Editing a nanobody against a DUF2147 domain-containing protein

The target is a DUF2147 domain-containing protein from Bacteroidota.

Target sequence: MKRYLILLLVVFASTATRAQNHADKIIGVWLNEEKTTKIEIFKNGSSYSGKVIWLAQLNDVNGNPRLDKNNPDPDKRNQKILGLTIITGLKYSKNKWSGGSIYGPNRGQYANCSLILKSSGELQITVTKGVFSETKIWTKI

Starting nanobody, numbered sequentially along the chain: QVQLVESGGALVQPGGSLRLSCAASGFTYDSSNMRWYRQAPGKEREWVAGMSEWLGATSYEDSVKGRFTISRDDARNTVYLQMNSLKPEDTAVYYCNVGRRRDYWGQGTQVTVSS

The two are predicted to dock like this:
Amino acid sequence: MKRYLILLLVVFASTATRAQNHADKIIGVWLNEEKTTKIEIFKNGSSYSGKVIWLAQLNDVNGNPRLDKNNPDPDKRNQKILGLTIITGLKYSKNKWSGGSIYGPNRGQYANCSLILKSSGELQITVTKGVFSETKIWTKI
Amino acid sequence: QVQLVESGGALVQPGGSLRLSCAASGFTYDSSNMRWYRQAPGKEREWVAGMSEWLGATSYEDSVKGRFTISRDDARNTVYLQMNSLKPEDTAVYYCNVGRRRDYWGQGTQVTVSS
């Protein structure tokens, strides 16, 4: 007599723990103080990045889309500013996102950046280049 | 040490034009963003226009779009607000604001639009 072993396929239901990740609280769309630009912050692997998703001034004076014309890389000078990823490499630790790079298309320059999420819900961005630093406030949309 | 000086405010009739200036001394503008605000009597200070140095872009409050233009002259370390087609509701003290190591404010310049 052959014994048939019924193999019960236990579908391993992984408990999807949706622990609220404090690091992910910066994900979303942010408006700068000058109200010129909306930046979407998103997770990119183990880090956070920021992309230009809206410009108050989309076109130059000739009606053409604004381009990244001062980029240090000549091959990138024809790319649009709209859609450009300008913040990269932010990593969360101890209530701060640090180690980031921010790119300024106007002068074609990079600087270091870090973020703090204030209790008000505002995002404080510190931009550092050489001996100078500047703090900016962005508001969630 | 660090000073922002607004100038160019005046009494004008409706439909008139003014050019406000915001001159910096004690530092040079480099990557600083610029903002214009105004405060009418009995009201809170309100944002009027912004210039992002990092993105090279400008933006305007809806009631001034098409009438006001923000610009800068790096060689003169000065930001301007050109105001055209002025209306009585534009009457206010106008302030410039700069973000560097901390916020810097000018003393303000009075604009009065009266028939």

All structures and binding outcomes here are computed predictions, not measurements.

The first mutant carries G99E and R101L in the binder's CDR3. G99 grazes target E134, and R101 has no steady partner. With these edits, the binder is predicted to bind far less strongly than the starting design, our initial reference. It finds no reliable placement. An acid near target E134 may be repelled, but the two edits cannot be separated.

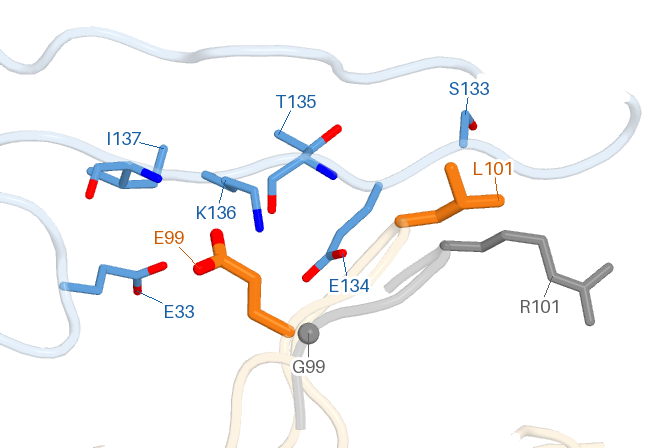
G99E and R101L overlaid on the reference pose near target E33 and S133 to I137, with old side chains gray, new ones orange and target residues blue. Throughout, dashed lines are the polar contacts of just the one model drawn; the discussion ignores those that don't recur across predictions.

The next mutant combines N33E and G99D. Binder N33, in CDR1, rests against target E34 and hydrogen bonds to it, while G99 grazes target E134. The predicted binding call is a large loss. The pose becomes uncertain, perhaps because two acids are added beside target glutamates.

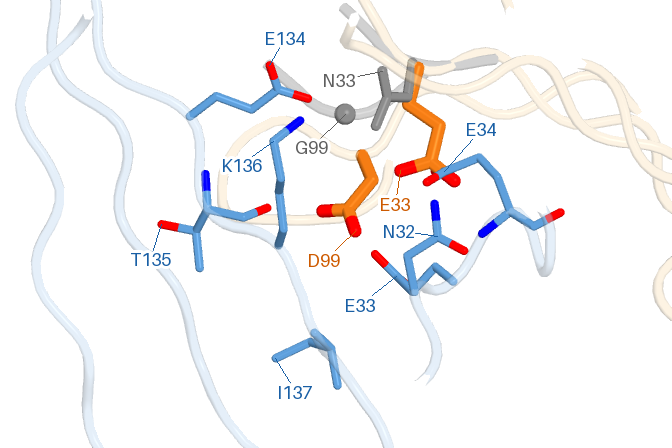
N33E and G99D overlaid on the reference pose near target E33, E34, E134 and K136.

G50P changes a CDR2 glycine that lightly touches target E34 and T36. It is predicted to impair binding severely. No dependable pose emerges. Proline adds bulk and restricts the backbone, and either could disturb this spot.

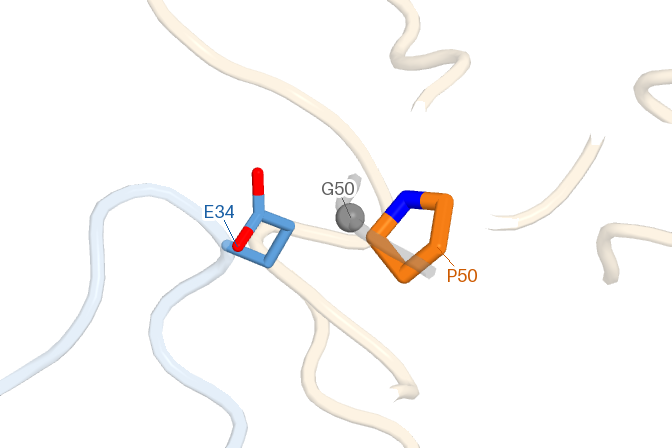
G50P overlaid on the reference pose near target E34.

S32T and R100P come together. Binder S32 brushes target E134, and R100 skims target F132 to T135. So edited, the binder is expected to bind about as strongly, and the reference stays. T32 still brushes E134, P100 has no steady contact, and binder S31 and W54 gain contacts with target F132 and K136, respectively. Neither edited side chain seems essential in this design.

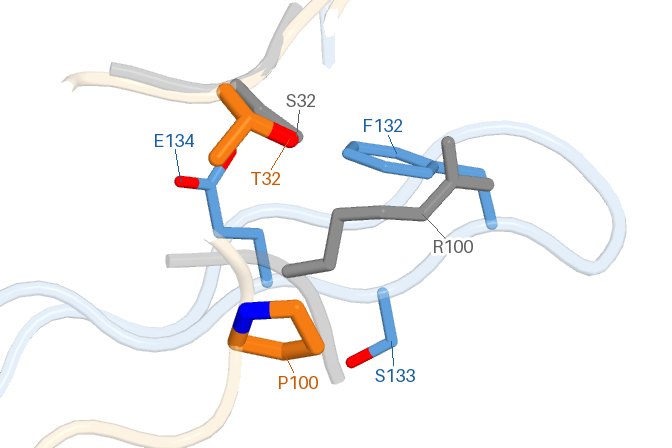
R100P and S32T near target F132, S133 and E134.

G50N puts an amide in place of the binder glycine beside target E34 and T36. The computed call is a large loss. The complex has no trustworthy arrangement. Since asparagine and proline both fare badly, position 50 may lack room for a side chain.

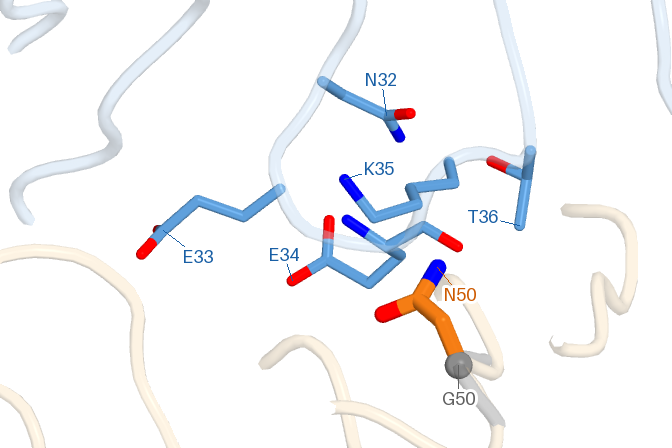
G50N overlaid on the reference pose near target N32 to T36.

A57V enlarges a CDR2 alanine that lies against target T36. It is predicted to improve binding, and this mutant becomes the reference. V57 reaches target Q57 as well as T36, and binder W54 gains contact with target K136. Binder L55 and T58 lose backbone hydrogen bonds to target R66 and Q57, respectively, so valine's fuller fit apparently outweighs that cost.

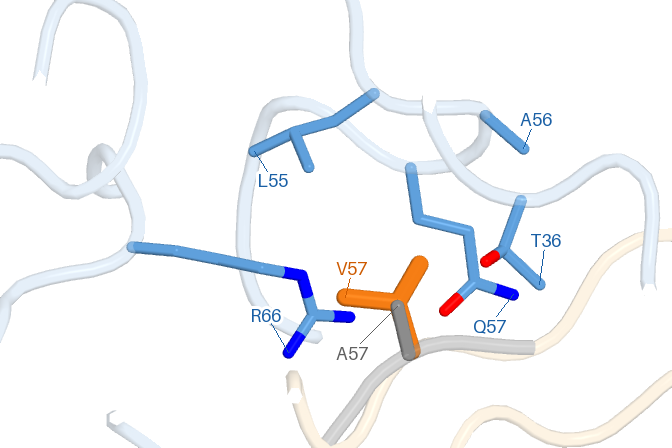
A57V near target T36, Q57 and R66.

S59R replaces a binder serine that touches target T36 and hydrogen bonds to the backbone of target K35. With it, the binder is predicted to bind much less strongly. Its placement is unresolved. Arginine is probably too long to reproduce that close bond, and it brings positive charge near a lysine.

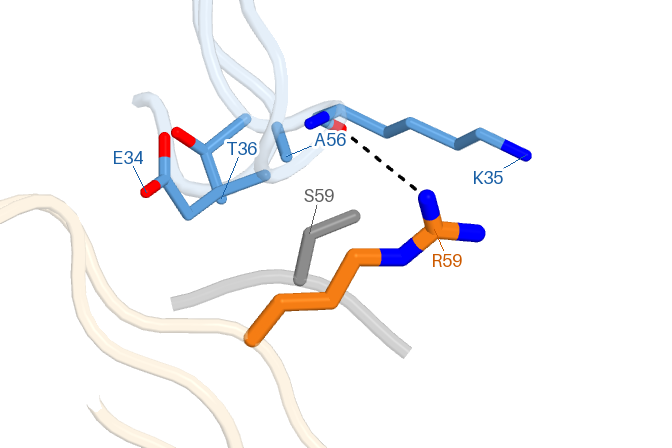
S59R near target E34, K35, T36 and A56.

N33F puts an aromatic ring in place of the binder asparagine that hydrogen bonds to target E34. The predicted call is a large loss. No convincing pose remains, and a bulky nonpolar group likely suits this charged patch poorly.

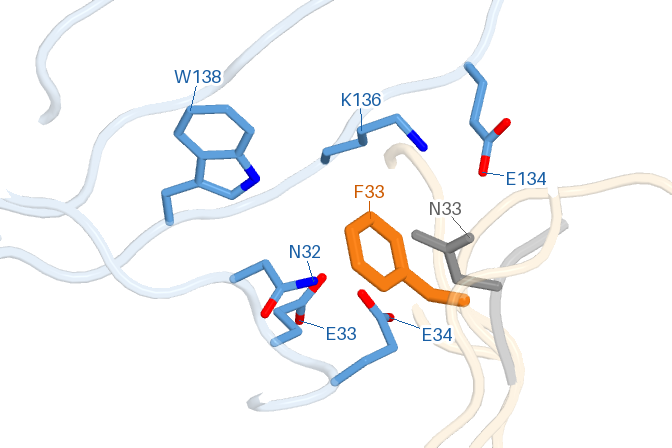
N33F overlaid on the reference pose near target E34, E134 and K136.

S52H and W54H both alter CDR2. Binder S52 touches target T36. Binder W54 lies against target I102, Y103, G104, V127 and K136, and shares a backbone hydrogen bond with target N106. The pair is expected to impair binding greatly. The pose is undetermined, and either crowding at 52 or a more polar ring at 54 could be responsible.

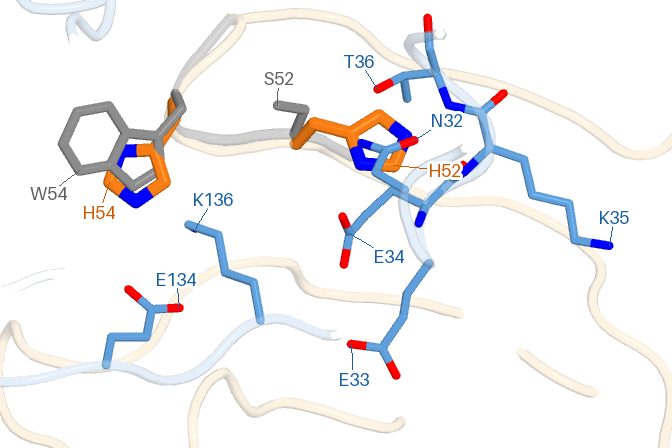
W54H and S52H overlaid on the reference pose near target N32 to T36, E134 and K136.

N33L and S52N change the binder residues that meet target E34 and T36, respectively. This mutant is expected to bind far less strongly. It settles into no clear position. Leucine cannot make the side-chain hydrogen bond to E34, and asparagine may crowd T36, though neither edit is tested alone.

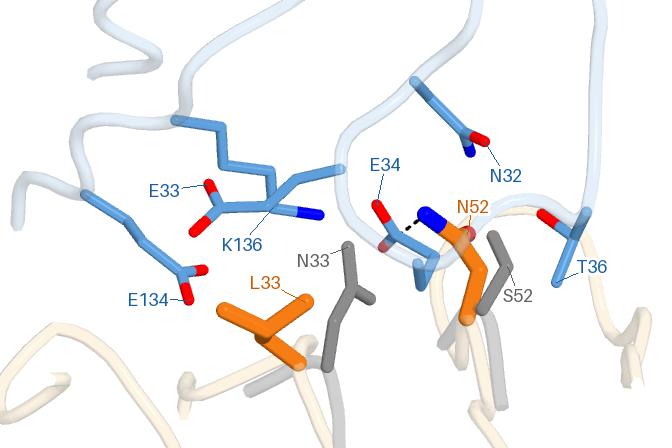
N33L and S52N near target E34, T36, E134 and K136.

E53N is paired with S59R. Binder E53 makes a salt bridge with target R107 and a backbone hydrogen bond to target N106, while S59 meets target K35 and T36. The computed call is a large loss. No credible pose is found. S59R does this alone, so we learn little about removing the salt bridge.

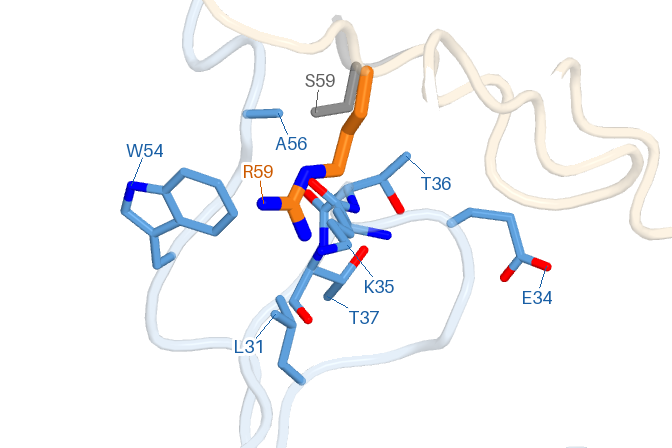
S59R overlaid on the reference pose near target E34 to T37.

G50Q and L55V alter the binder glycine near target E34 and T36 and the binder leucine nestled against target T37 and P105. Together they are predicted to weaken binding sharply. The placement is again unreliable. The earlier edits at 50 make glutamine a sufficient suspect, leaving valine's effect unknown.

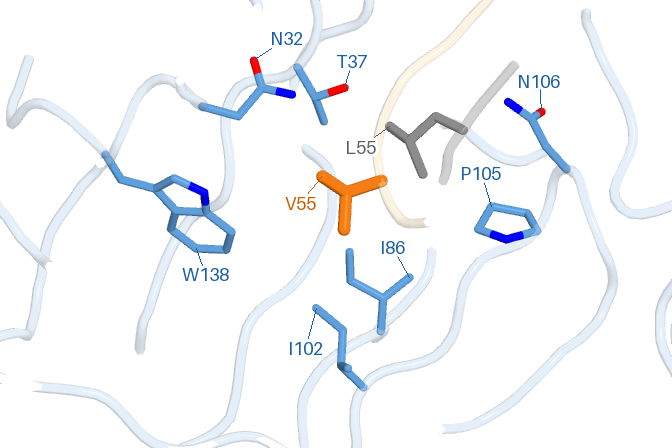
L55V near target T37, I86, I102 and P105.

L55P changes that same binder leucine, which contacts target T37 and P105. With this edit, the binder is predicted to bind much less strongly. There is no well-defined pose. Proline offers less nonpolar reach and may distort the CDR2 loop.

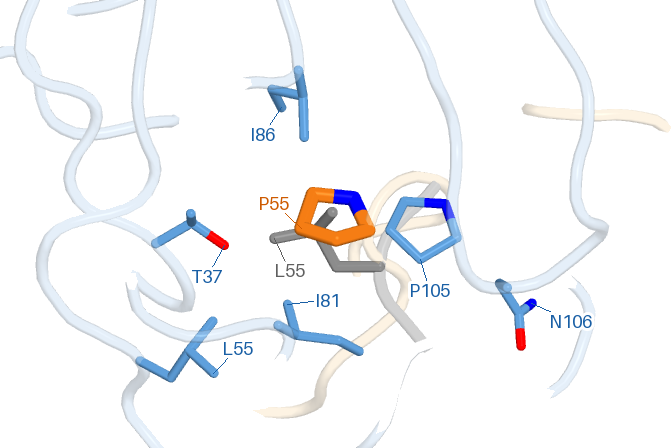
L55P overlaid on the reference pose near target T37, I86 and P105.

D30R comes with L55F. Binder D30 has a backbone hydrogen bond to target R107, and binder L55 touches target T37 and P105. The predicted call is a gain, and both edits enter the reference. F55 keeps leucine's partners and adds target I39 and I86. R30 keeps the backbone bond and leans against R107 despite their like charges, and binder T58 regains its backbone bond to target Q57. Better filling of a hydrophobic patch is a plausible reason, but neither edit is isolated.

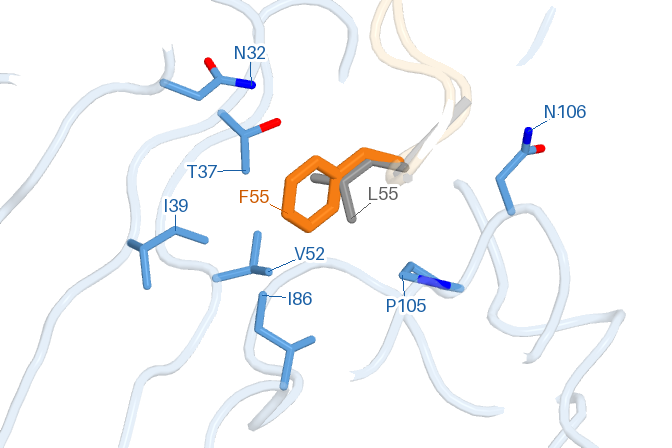
L55F near target T37, I39, V52, I86 and P105.

N33D puts a charge on the binder residue that hydrogen bonds to target E34, with little change in size. It is expected to improve binding and is carried forward. D33 still touches E34 and forms a salt bridge with target K136. Binder W54 gains contact with target A111, while R30 and T58 lose their backbone bonds and V57 loses a contact with target R66. The bridge seems to outweigh these losses and the nearby acids, target E34 and E134. The earlier N33E mutant had a longer side chain here and also carried G99D, so it never ruled out an acid.

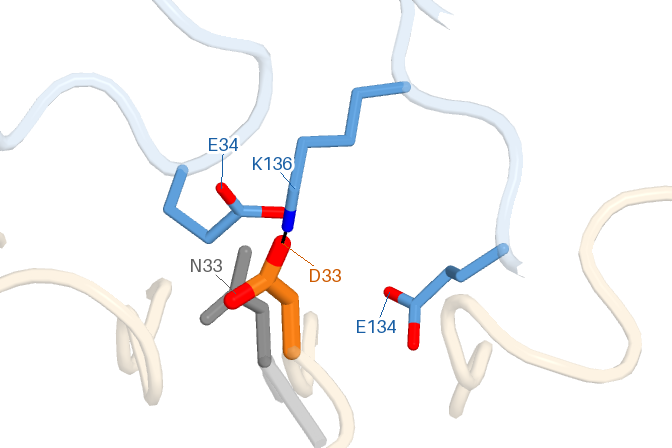
N33D near target E34, E134 and K136.

D33N and M34Y follow. Binder D33 bridges to target K136, and binder M34 only brushes target E34. With both edits, the binder is expected to bind less strongly, so the reference stands. N33 recovers its hydrogen bond to E34 but loses the bridge, and Y34 remains marginal. Binder R30, V57 and R102 gain contacts, while W54 loses one. The result fits a preference for aspartate at 33, although tyrosine may contribute.

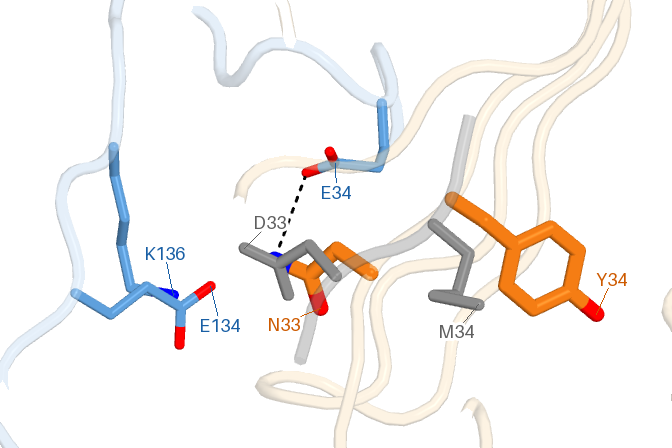
D33N and M34Y near target E34, E134 and K136.

G50P is tried on the current reference, where the glycine still grazes target E34 and T36. The computed call is a large loss. Once more no dependable pose appears, suggesting that gains elsewhere do not relax the constraint here.

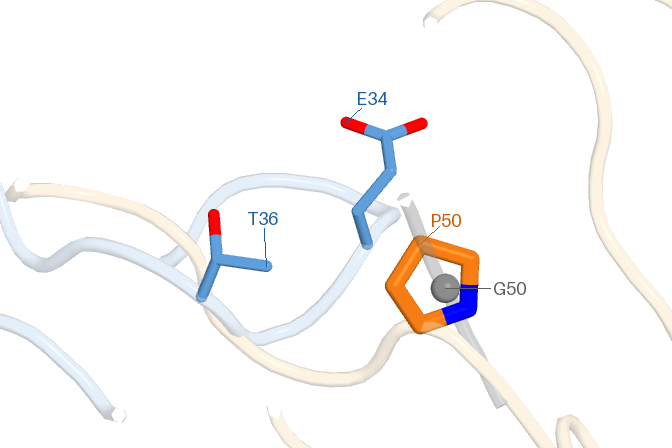
G50P overlaid on the reference pose near target E34 and T36.

W54L is combined with G99R. Binder W54 contacts target I102, Y103, G104, A111 and V127, and hydrogen bonds to the backbones of Y103 and N106. Binder G99 skims target E134 and T135. The pair is predicted to improve binding, and this mutant becomes the reference. L54 keeps only the G104 contact and the N106 backbone bond. R99 forms a salt bridge with target E33 and lies along target T135 and I137. Binder R102 loses its own bridge to E33, but R100 gains one to target E134, and G56 and V57 engage target R66. A closer CDR3 fit may offset the smaller residue at 54, though the credit cannot be divided.

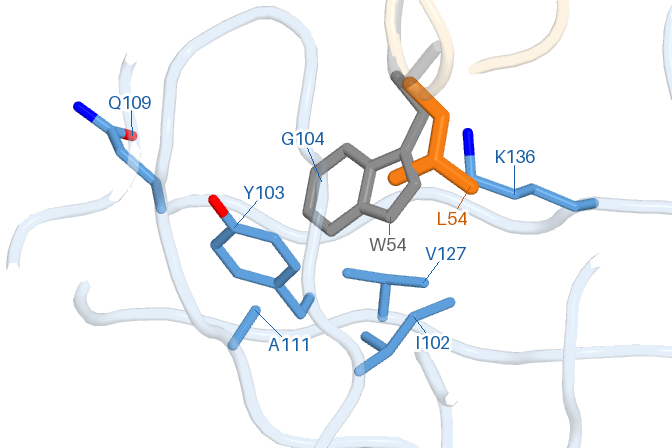
W54L near target I102, Y103, G104, A111 and V127.

This is the best design overall, carrying D30R, N33D, W54L, L55F, A57V and G99R. Its modelled interface is confident, and it is predicted to bind far more strongly than the start.

Final sequence: QVQLVESGGALVQPGGSLRLSCAASGFTYRSSDMRWYRQAPGKEREWVAGMSELFGVTSYEDSVKGRFTISRDDARNTVYLQMNSLKPEDTAVYYCNVRRRRDYWGQGTQVTVSS

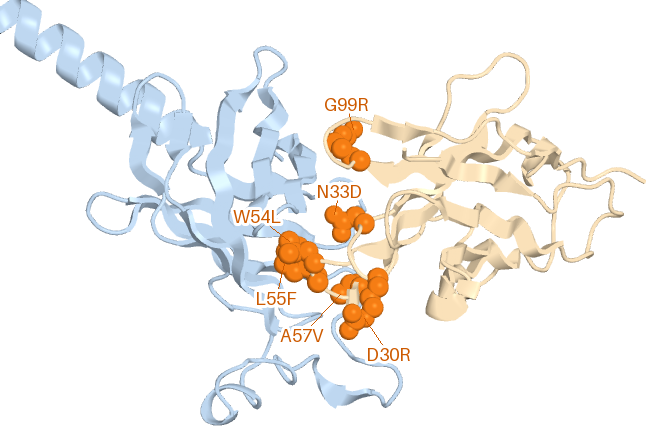
The whole final complex, with the target pale blue, the binder pale orange and side chains that differ from the start as orange spheres.

The predictions favor a binder that matches two kinds of surface on this target. On the nonpolar side, they favor a large hydrophobic residue at binder 55, with phenylalanine contacting target T37, I39, V52, I86 and P105, and valine at binder 57 against target T36, Q57 and R66. Binder 54 keeps a backbone bond to target N106 and, at least alongside R99, can be leucine.

On the charged side, they favor arginines at binder 35, 99 and 100 facing target E33, E34 and E134, and a short acid at binder 33 for target K136. Binder E53 pairs with target R107 and framework W47 rests on target E34 and K35, though neither position is tested alone.

Near the target's E34 to T36 loop, small binder residues are favored: glycine at 50, serine at 59 and, less certainly, serine at 52. The predictions argue against bulky nonpolar groups at binder 33, proline at 50 or 55 and arginine at 59. Acids at binder 99 also look unfavorable, although they appear only in double mutants.